Nanobody variants against Pseudomonas ribosomal protein L7/L12

The target was ribosomal protein L7/L12 from Pseudomonas: MHSDNPNYASENNLYAVWLDSVGPDLIAVIAAVRELTGLPFGDAKALVESAPVAIATEISKDTADWAKARLEQARAQASVRPS

Starting nanobody, numbered sequentially rather than by an antibody scheme: EVQLVESGGGLVQPGGSLRLSCAASGRTSSGRPMAWYRQAPGKGRELVAGIPFLGSTKYADSVKGRFTISRDNAKNTLYLQMNSLRPEDTAVYYCAALTVSDDDEVLYAPEDVVYWGQGTLVTVSS

Structure prediction before any mutation:
């Protein structure tokens, strides 16, 4: 559950961050998703390989923008969408 | 770069409460997993609680139900609310910002800490 993480507890949590495509470096994207989410490697790999996929939903725009930038640093395509 | 500065430590009676804060400079630390560790005299440094940027918090079994980790992105500050304190909670508490290692079985390993704070002392004694 995400209820005790303040990135999910805001009245402004109307956004999602999406991994739209992995790009050329799968391992870097998995590492970025693990860093952002704390997921074990296998879960993060499965999530990344499901792209296009929402990495997180019901988050603030600022949180989503930060996550998008981190995914783009790994050379993925990412977007922020309304939840 | 990134500096982490802890505050809020002190002397408290058993059963008391304290709230630790960790001010982080720079926005890079806000996208990383962050954690509190503690080190009691003569012992190694151990994980107390961890919080990823997205996802669920993690707690050491010894503090579950008593301690709450949280963060405030607007203030770039990490918190640890400590309730029902016990003498065995006496330690220096460290704020940490982490990376992830290739070894996916161990999150919040001290070897993955990129930035440590200076520590703040918590003493629980009557």
């Amino acid at each position: 559950m995400h209820s005790d993480n303040p990135n999910y507890a805001s009245e402004n949590n109307l956004y999602a961050v999406w991994l739209d495509s992995v790009g050329p470096d799968l391992i870097a994207v998995i590492a970025a998703v693990r860093e952002l989410t704390g997921l074990p490697f296998g879960d993060a790999k499965a999530l990344v390989e499901s792209a296009p996929v929402a990495i997180a939903t019901e988050i603030s725009k600022d949180t989503a923008d930060w996550a998008k930038a981190r995914l783009e640093q790994a050379r993925a395509q990412a977007s922020v969408r309304p939840s | 770069e990134v500096q982490l500065v802890e505050s809020g430590g002190g002397l408290v009676q058993p059963g008391g409460s304290l709230r630790l804060s960790c001010a982080a400079s720079g926005r890079t630390s806000s996208g990383r997993p962050m954690a509190w560790y503690r080190q009691a005299p003569g012992k190694g440094r151990e994980l107390v609680a961890g919080i990823p940027f997205l996802g669920s918090t993690k707690y050491a079994d010894s503090v579950k139900g008593r301690f709450t980790i949280s963060r405030d992105n607007a203030k770039n500050t990490l918190y640890l609310q400590m309730n029902s304190l016990r003498p065995e909670d006496t330690a220096v508490y460290y704020c940490a910002a982490l990376t992830v290692s290739d070894d996916d079985e161990v999150l919040y390993a001290p070897e993955d800490v990129v930035y440590w704070g200076q520590g703040t002392l918590v003493t629980v004694s009557s």

All structures and binding outcomes described here were predicted by computation, and none was measured.

Round 1. With p.Pro52Leu in CDR2, the binder likely ranked below the running best, here the starting design. Pro52 had rested against target Thr37 and hydrogen-bonded through its backbone to target Asn5. The leucine variant could not be placed reliably on the target. Proline restricts backbone rotation, so its ring may have helped shape the loop. The mutation was dropped.

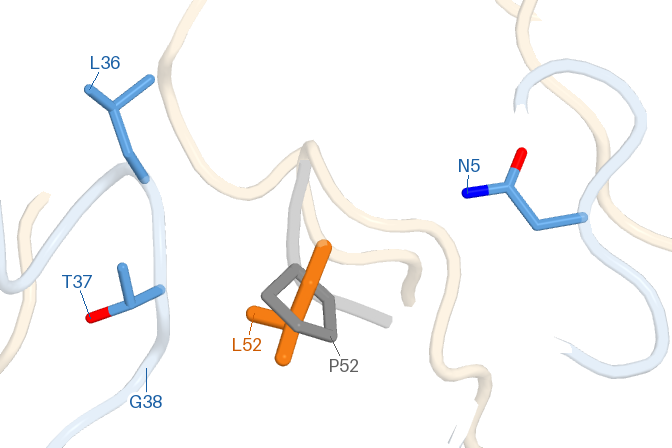
The p.Pro52Leu site, with the old side chain gray, the new one orange, and target Asn5, Leu36, Thr37 and Gly38 blue. Dashes in these pictures mark polar contacts in a single prediction; the description keeps to bonds found in a majority of the models.

Round 2. The pair p.Phe53Asn/p.Ser101Gln was a large predicted regression from the running best. In CDR2, Phe53 had packed against target Leu36, Thr63 and Trp66, with backbone hydrogen bonds to Asn7 and Leu36. In CDR3, the Ser101 backbone had bonded to target Arg34. No dependable binding mode emerged, and the pair was discarded. Small, polar asparagine probably suited the largely nonpolar patch poorly, though neither mutation was tested alone.

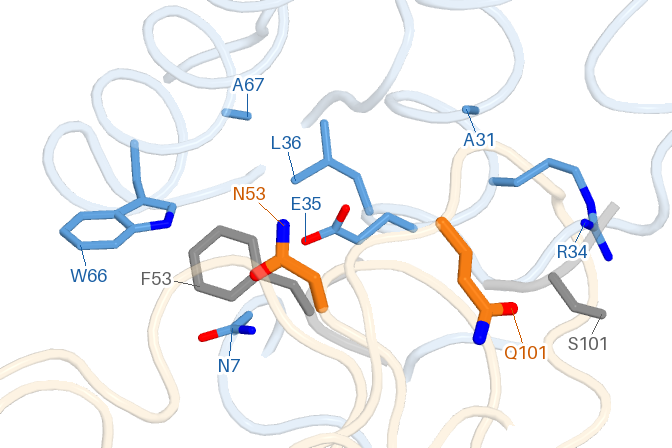
The p.Phe53Asn/p.Ser101Gln variant laid onto the earlier pose, near target Arg34, Leu36 and Trp66.

Round 3. Following p.Thr28Tyr in CDR1, the complex was predicted to be about equally stable. Thr28 had only grazed target Trp66, and the larger tyrosine found no lasting partner, suggesting a peripheral position. The salt bridge from binder Arg27 to target Asp62 disappeared without evident net cost. Threonine was retained.

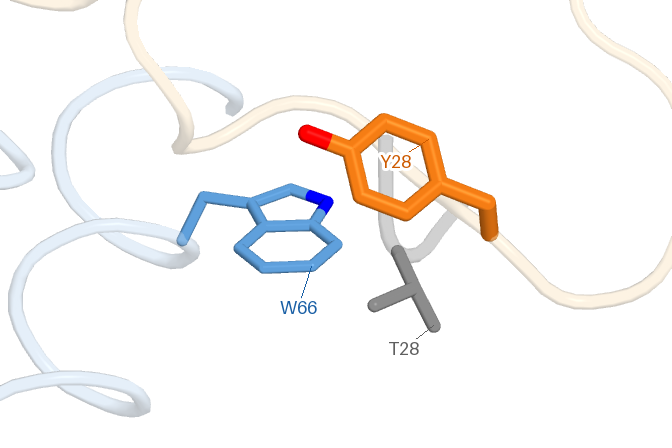
The p.Thr28Tyr site beside target Trp66.

Round 4. With p.Thr57Ala in CDR2, the binder likely ranked above the running best. Thr57 had touched and hydrogen-bonded to target Asp4, whereas alanine, which has no hydroxyl, made no persistent contact. The binder also lost the Arg27 salt bridge and the contacts of Ile51 and Pro52 with target Asn5. These losses did not explain the improvement. Ala57 was carried forward.

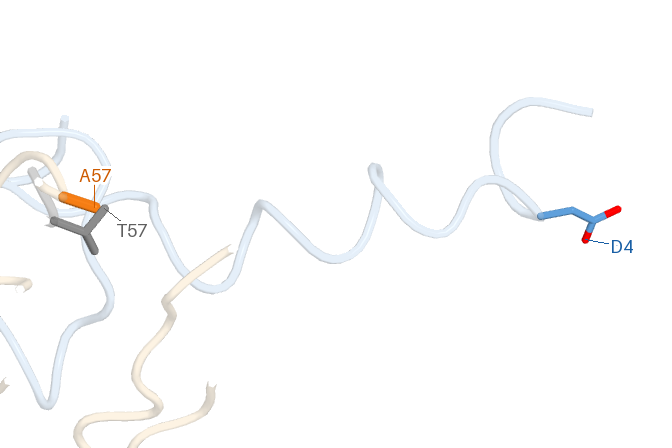
The p.Thr57Ala site beside target Asp4.

Round 5. The mutation p.Pro52Ser was a computed regression from the running best. Serine kept proline's packing against target Thr37 and added hydrogen bonds to the backbone of target Leu36 and Thr37. Next door, however, binder Phe53 lost its main-chain bond to Leu36. The new polar contacts may not have compensated for a looser loop, and proline stayed.

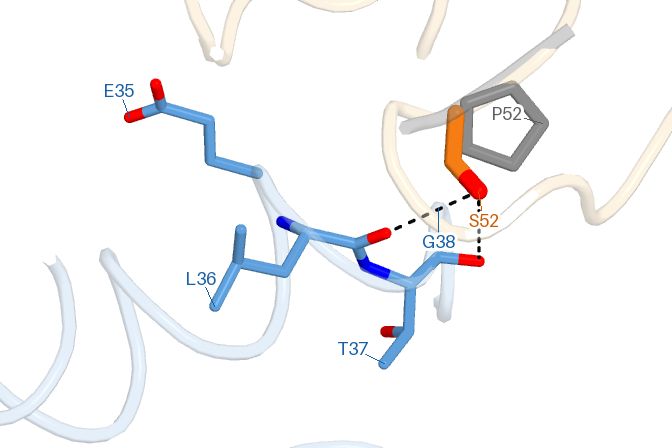
The p.Pro52Ser site with target Glu35, Leu36, Thr37 and Gly38.

Round 6. Following p.Pro52Gln, the modelled complex was far less stable. Proline had sat against target Thr37, but the glutamine variant had no trustworthy placement from which to read contacts. A long, flexible amide was presumably a poor substitute for a compact ring that constrains the backbone. It was not kept.

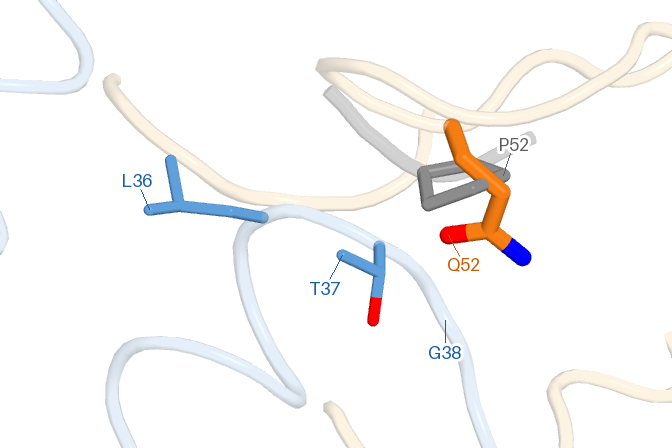
The p.Pro52Gln site with target Leu36, Thr37 and Gly38.

Round 7. With p.Gly31Met/p.Phe53Trp, the binder likely ranked far below the running best. Gly31 in CDR1 had skimmed target Glu35, Leu36 and Trp66, while Phe53 had occupied the patch formed by target Leu36, Thr63 and Trp66. The variant's position on the target was uncertain. Both mutations added bulk near the same surface, so crowding by either was plausible, and both were dropped.

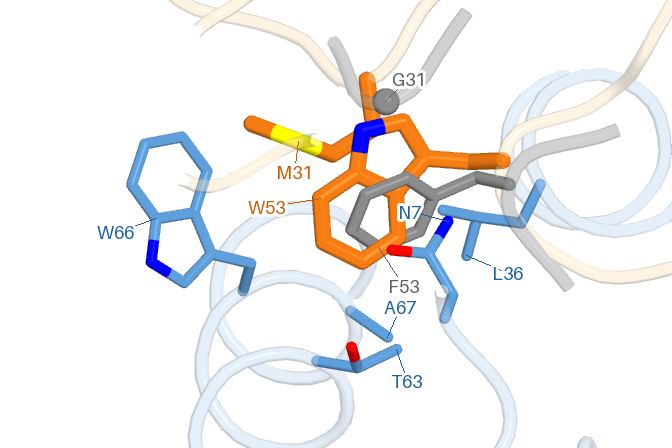
The p.Gly31Met/p.Phe53Trp sites with target Leu36, Thr63 and Trp66.

Round 8. The CDR2 pair p.Phe53Ile/p.Leu54Val was a large predicted step back from the running best. Both original residues had made main-chain hydrogen bonds with target Leu36, and Leu54 had packed against target Leu36 and Ala56. No reliable complex was obtained. The replacements remained hydrophobic but branched closer to the backbone, hinting that shape mattered too. Neither was retained.

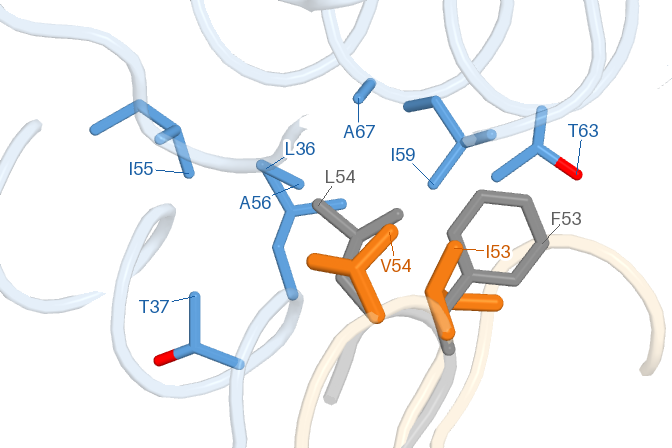
The p.Phe53Ile/p.Leu54Val sites with target Leu36, Ala56, Ile59 and Thr63.

Round 9. Following p.Ser29Met/p.Leu54Ala, the complex was expected to be much less stable. Ser29 in CDR1 had only brushed target Trp66, whereas Leu54 had supplied nonpolar contact with target Leu36 and Ala56. Alanine may have been too short to cover that surface, but an uncertain binding mode and the accompanying methionine left the cause open. The running best stood.

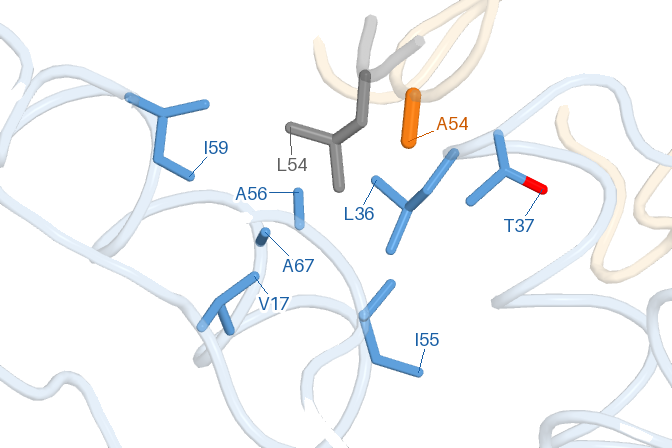
The p.Leu54Ala site, with the variant laid onto the earlier pose, near target Leu36, Ala56 and Ile59.

Round 10. With p.Leu54Val alone, the binder likely ranked below the running best. Valine preserved the main-chain bond to target Leu36 and the packing against Leu36 and Ala56, and also touched target Thr37 and Ile59. The contacts therefore did not account for the decline, although leucine's longer reach may have given a better fit. Leucine was kept.

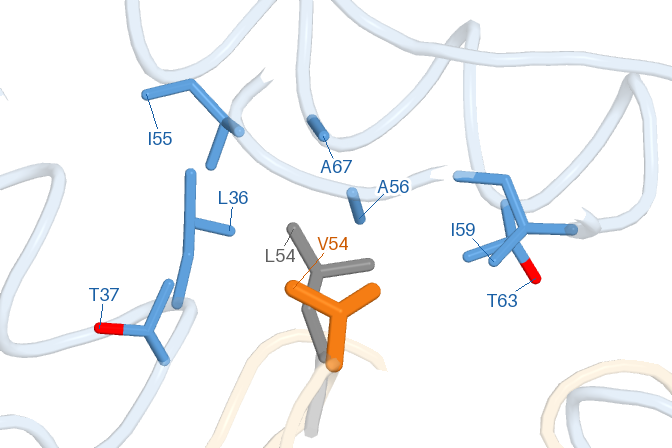
The p.Leu54Val site with target Leu36, Thr37, Ala56 and Ile59.

Round 11. The pair p.Pro33Leu/p.Phe53Met was a predicted improvement on the running best. Leu33 in CDR1 lay against target Glu35, as proline had. Met53 retained phenylalanine's packing against target Leu36, Thr63 and Trp66 and its main-chain bond to Leu36. Nearby, binder Pro52 gained contact with target Gly38, and binder Leu54 with target Thr37. Flexible, nonpolar methionine may have let CDR2 settle closer, but the gain could not be assigned to either mutation. Both were carried forward.

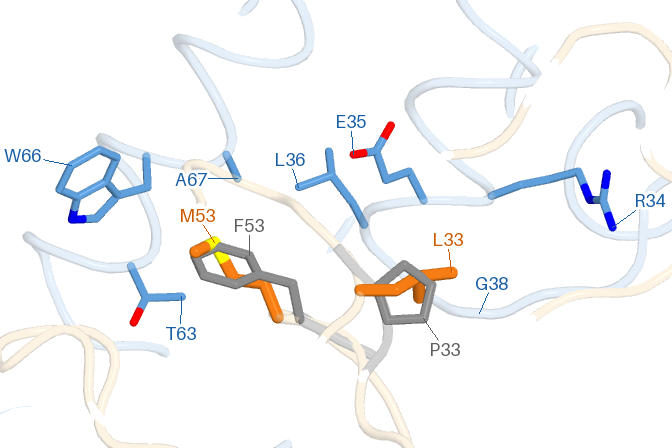
The p.Pro33Leu/p.Phe53Met sites with target Glu35, Leu36, Thr63 and Trp66.

Round 12. Following p.Pro52Val, the computed complex was far less stable. Proline had contacted target Thr37 and Gly38, while valine contacted Leu36 and Thr37. Backbone hydrogen bonds appeared between binder Asn73 and target Trp66 and between binder Asp103 and target Arg34, but binder Met53 lost its main-chain bond to Leu36. Serine had disrupted the same bond, suggesting that proline held its neighbour in register. Valine was rejected.

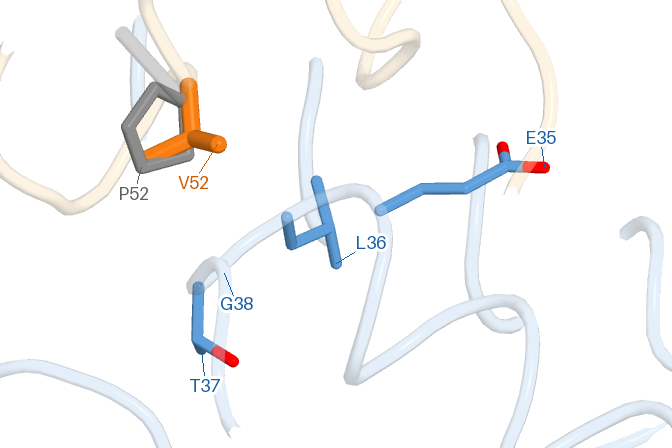
The p.Pro52Val site with target Leu36, Thr37 and Gly38.

Round 13. With p.Arg32Ser in CDR1, the binder likely ranked above the running best. Arginine had scarcely reached target Glu35 despite their opposite charges, whereas serine packed against both Glu35 and Leu36. Binder Ser29 gained contact with target Arg70 and a hydrogen bond to target Gln73. Binder Asp103 gained a backbone hydrogen bond to target Arg34, although binder Leu107 left target Gly38. Removing the long side chain may have let CDR1 approach more closely. Ser32 was carried forward.

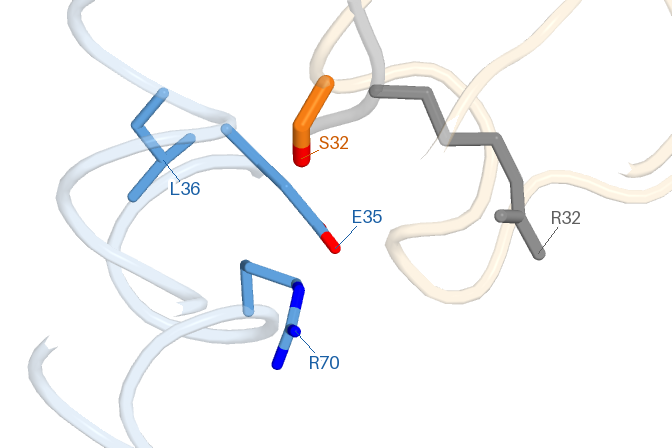
The p.Arg32Ser site with target Glu35, Leu36 and Arg70.

Round 14. The pair p.Met53Phe/p.Val106Ile was a large modelled regression from the running best. Phe53 kept methionine's partners, and Ile106 in CDR3 touched target Gly38 as valine had. The losses lay elsewhere: binder Ser32 and Leu54 parted from target Leu36 and Thr37 respectively, and framework Asn73 lost a hydrogen bond to target Thr63. Extra bulk at either site may have held these residues away. Neither mutation was kept.

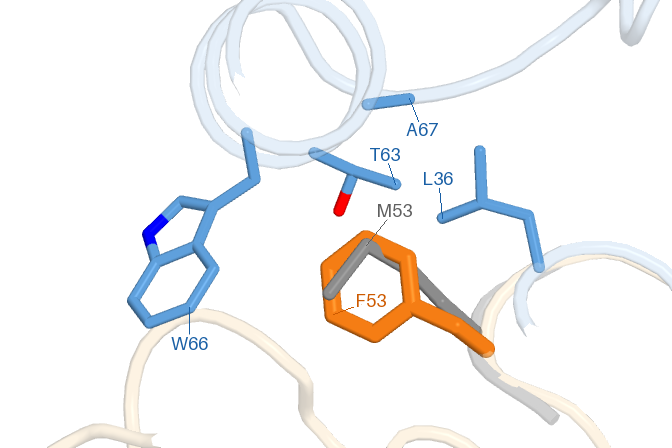
The p.Met53Phe site with target Leu36, Thr63, Trp66 and Ala67.

Round 15. Following p.Asp104Tyr in CDR3, the complex was predicted to be less stable. Asp104 had hydrogen-bonded to the backbone of target Phe41 through both its main chain and its side chain. Tyrosine merely packed against Phe41, though the backbone bond to target Arg34 survived. Binder Leu33 and Val100 also lost contact with target Glu35 and Ala31 respectively. Aromatic packing apparently could not replace the short polar anchor, and aspartate stayed.

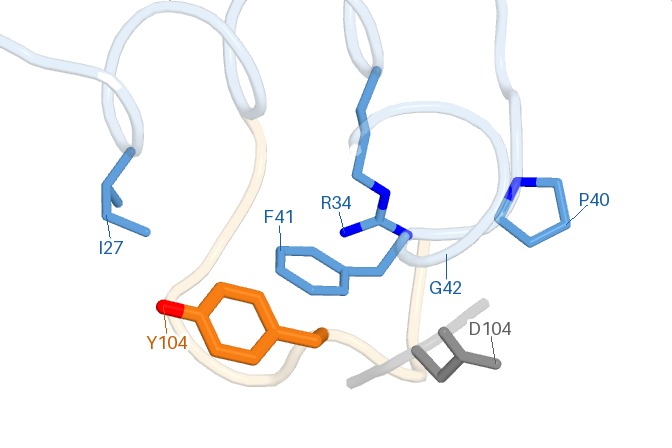
The p.Asp104Tyr site with target Arg34, Pro40, Phe41 and Gly42.

Round 16. With p.Pro52Gln/p.Met53Phe, the binder likely ranked far below the running best. Pro52 had lain against target Thr37 and Gly38, and Met53 against target Leu36, Thr63 and Trp66. The variant found no convincing position and was set aside. Glutamine had fared very poorly alone in round 6, so it may have been enough to cause this decline.

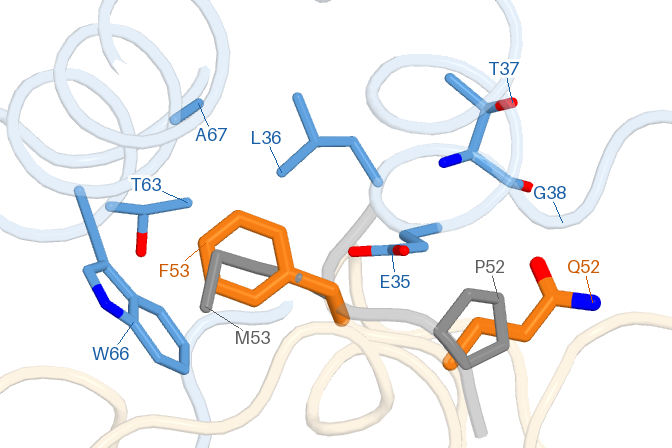
The p.Pro52Gln/p.Met53Phe sites with target Leu36, Thr37, Gly38 and Trp66.

Round 17. The pair p.Gly31Pro/p.Met53Phe was a large predicted regression from the running best. Pro31 packed against target Trp66, which glycine had only grazed, and Phe53 kept methionine's packing but lost the main-chain bond to target Leu36. The binder shifted, separating its Ser29 from target Arg70 and Gln73 and its Ser32 from Leu36. A stiffer CDR1, the aromatic ring or both may have been responsible. The pair was dropped.

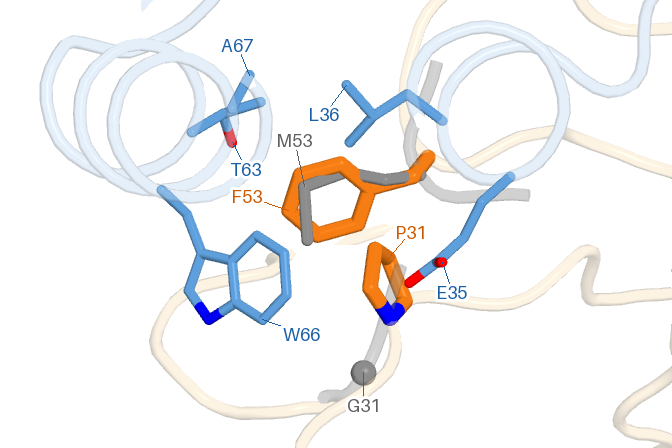
The p.Gly31Pro/p.Met53Phe sites with target Glu35, Leu36, Thr63 and Trp66.

The best design overall came from round 13 and carried p.Arg32Ser/p.Pro33Leu/p.Phe53Met/p.Thr57Ala. Its interface was modelled with confidence, and it was predicted to bind far better than the starting design.

Final sequence: EVQLVESGGGLVQPGGSLRLSCAASGRTSSGSLMAWYRQAPGKGRELVAGIPMLGSAKYADSVKGRFTISRDNAKNTLYLQMNSLRPEDTAVYYCAALTVSDDDEVLYAPEDVVYWGQGTLVTVSS

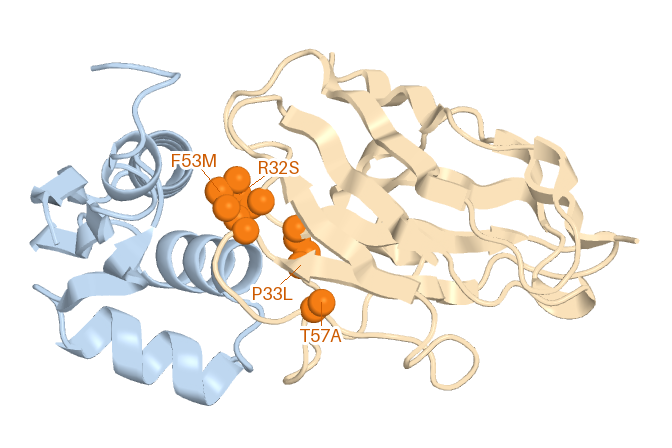
The whole final complex, with the target pale blue, the binder pale orange and the side chains that differ from the start as orange spheres.

The predictions favored a binder that gripped the target from Arg34 to Phe41 with backbone hydrogen bonds and covered the adjoining surface around Ala56, Ile59, Thr63 and Trp66. In CDR2, that meant rigid proline at 52, a flexible nonpolar residue at 53 (methionine, introduced together with Leu33) and full-length leucine at 54, with the main chain of 53 and 54 bonded to target Leu36. Small residues were preferred at binder positions 32 and 57. In CDR3, Val100 lay against the target helix bearing Arg34, and hydrogen-bonding aspartate at 104 was favored over tyrosine beside target Phe41.

On the binder, the predictions argued against replacing Pro52 or shortening Leu54. They also disfavored variants with a polar, beta-branched or aromatic residue at 53, or with Gly31 replaced, though that evidence came only from paired mutations. Added contacts did not pay off when the existing hydrogen bonds to the backbone of target Leu36 or Phe41 were lost.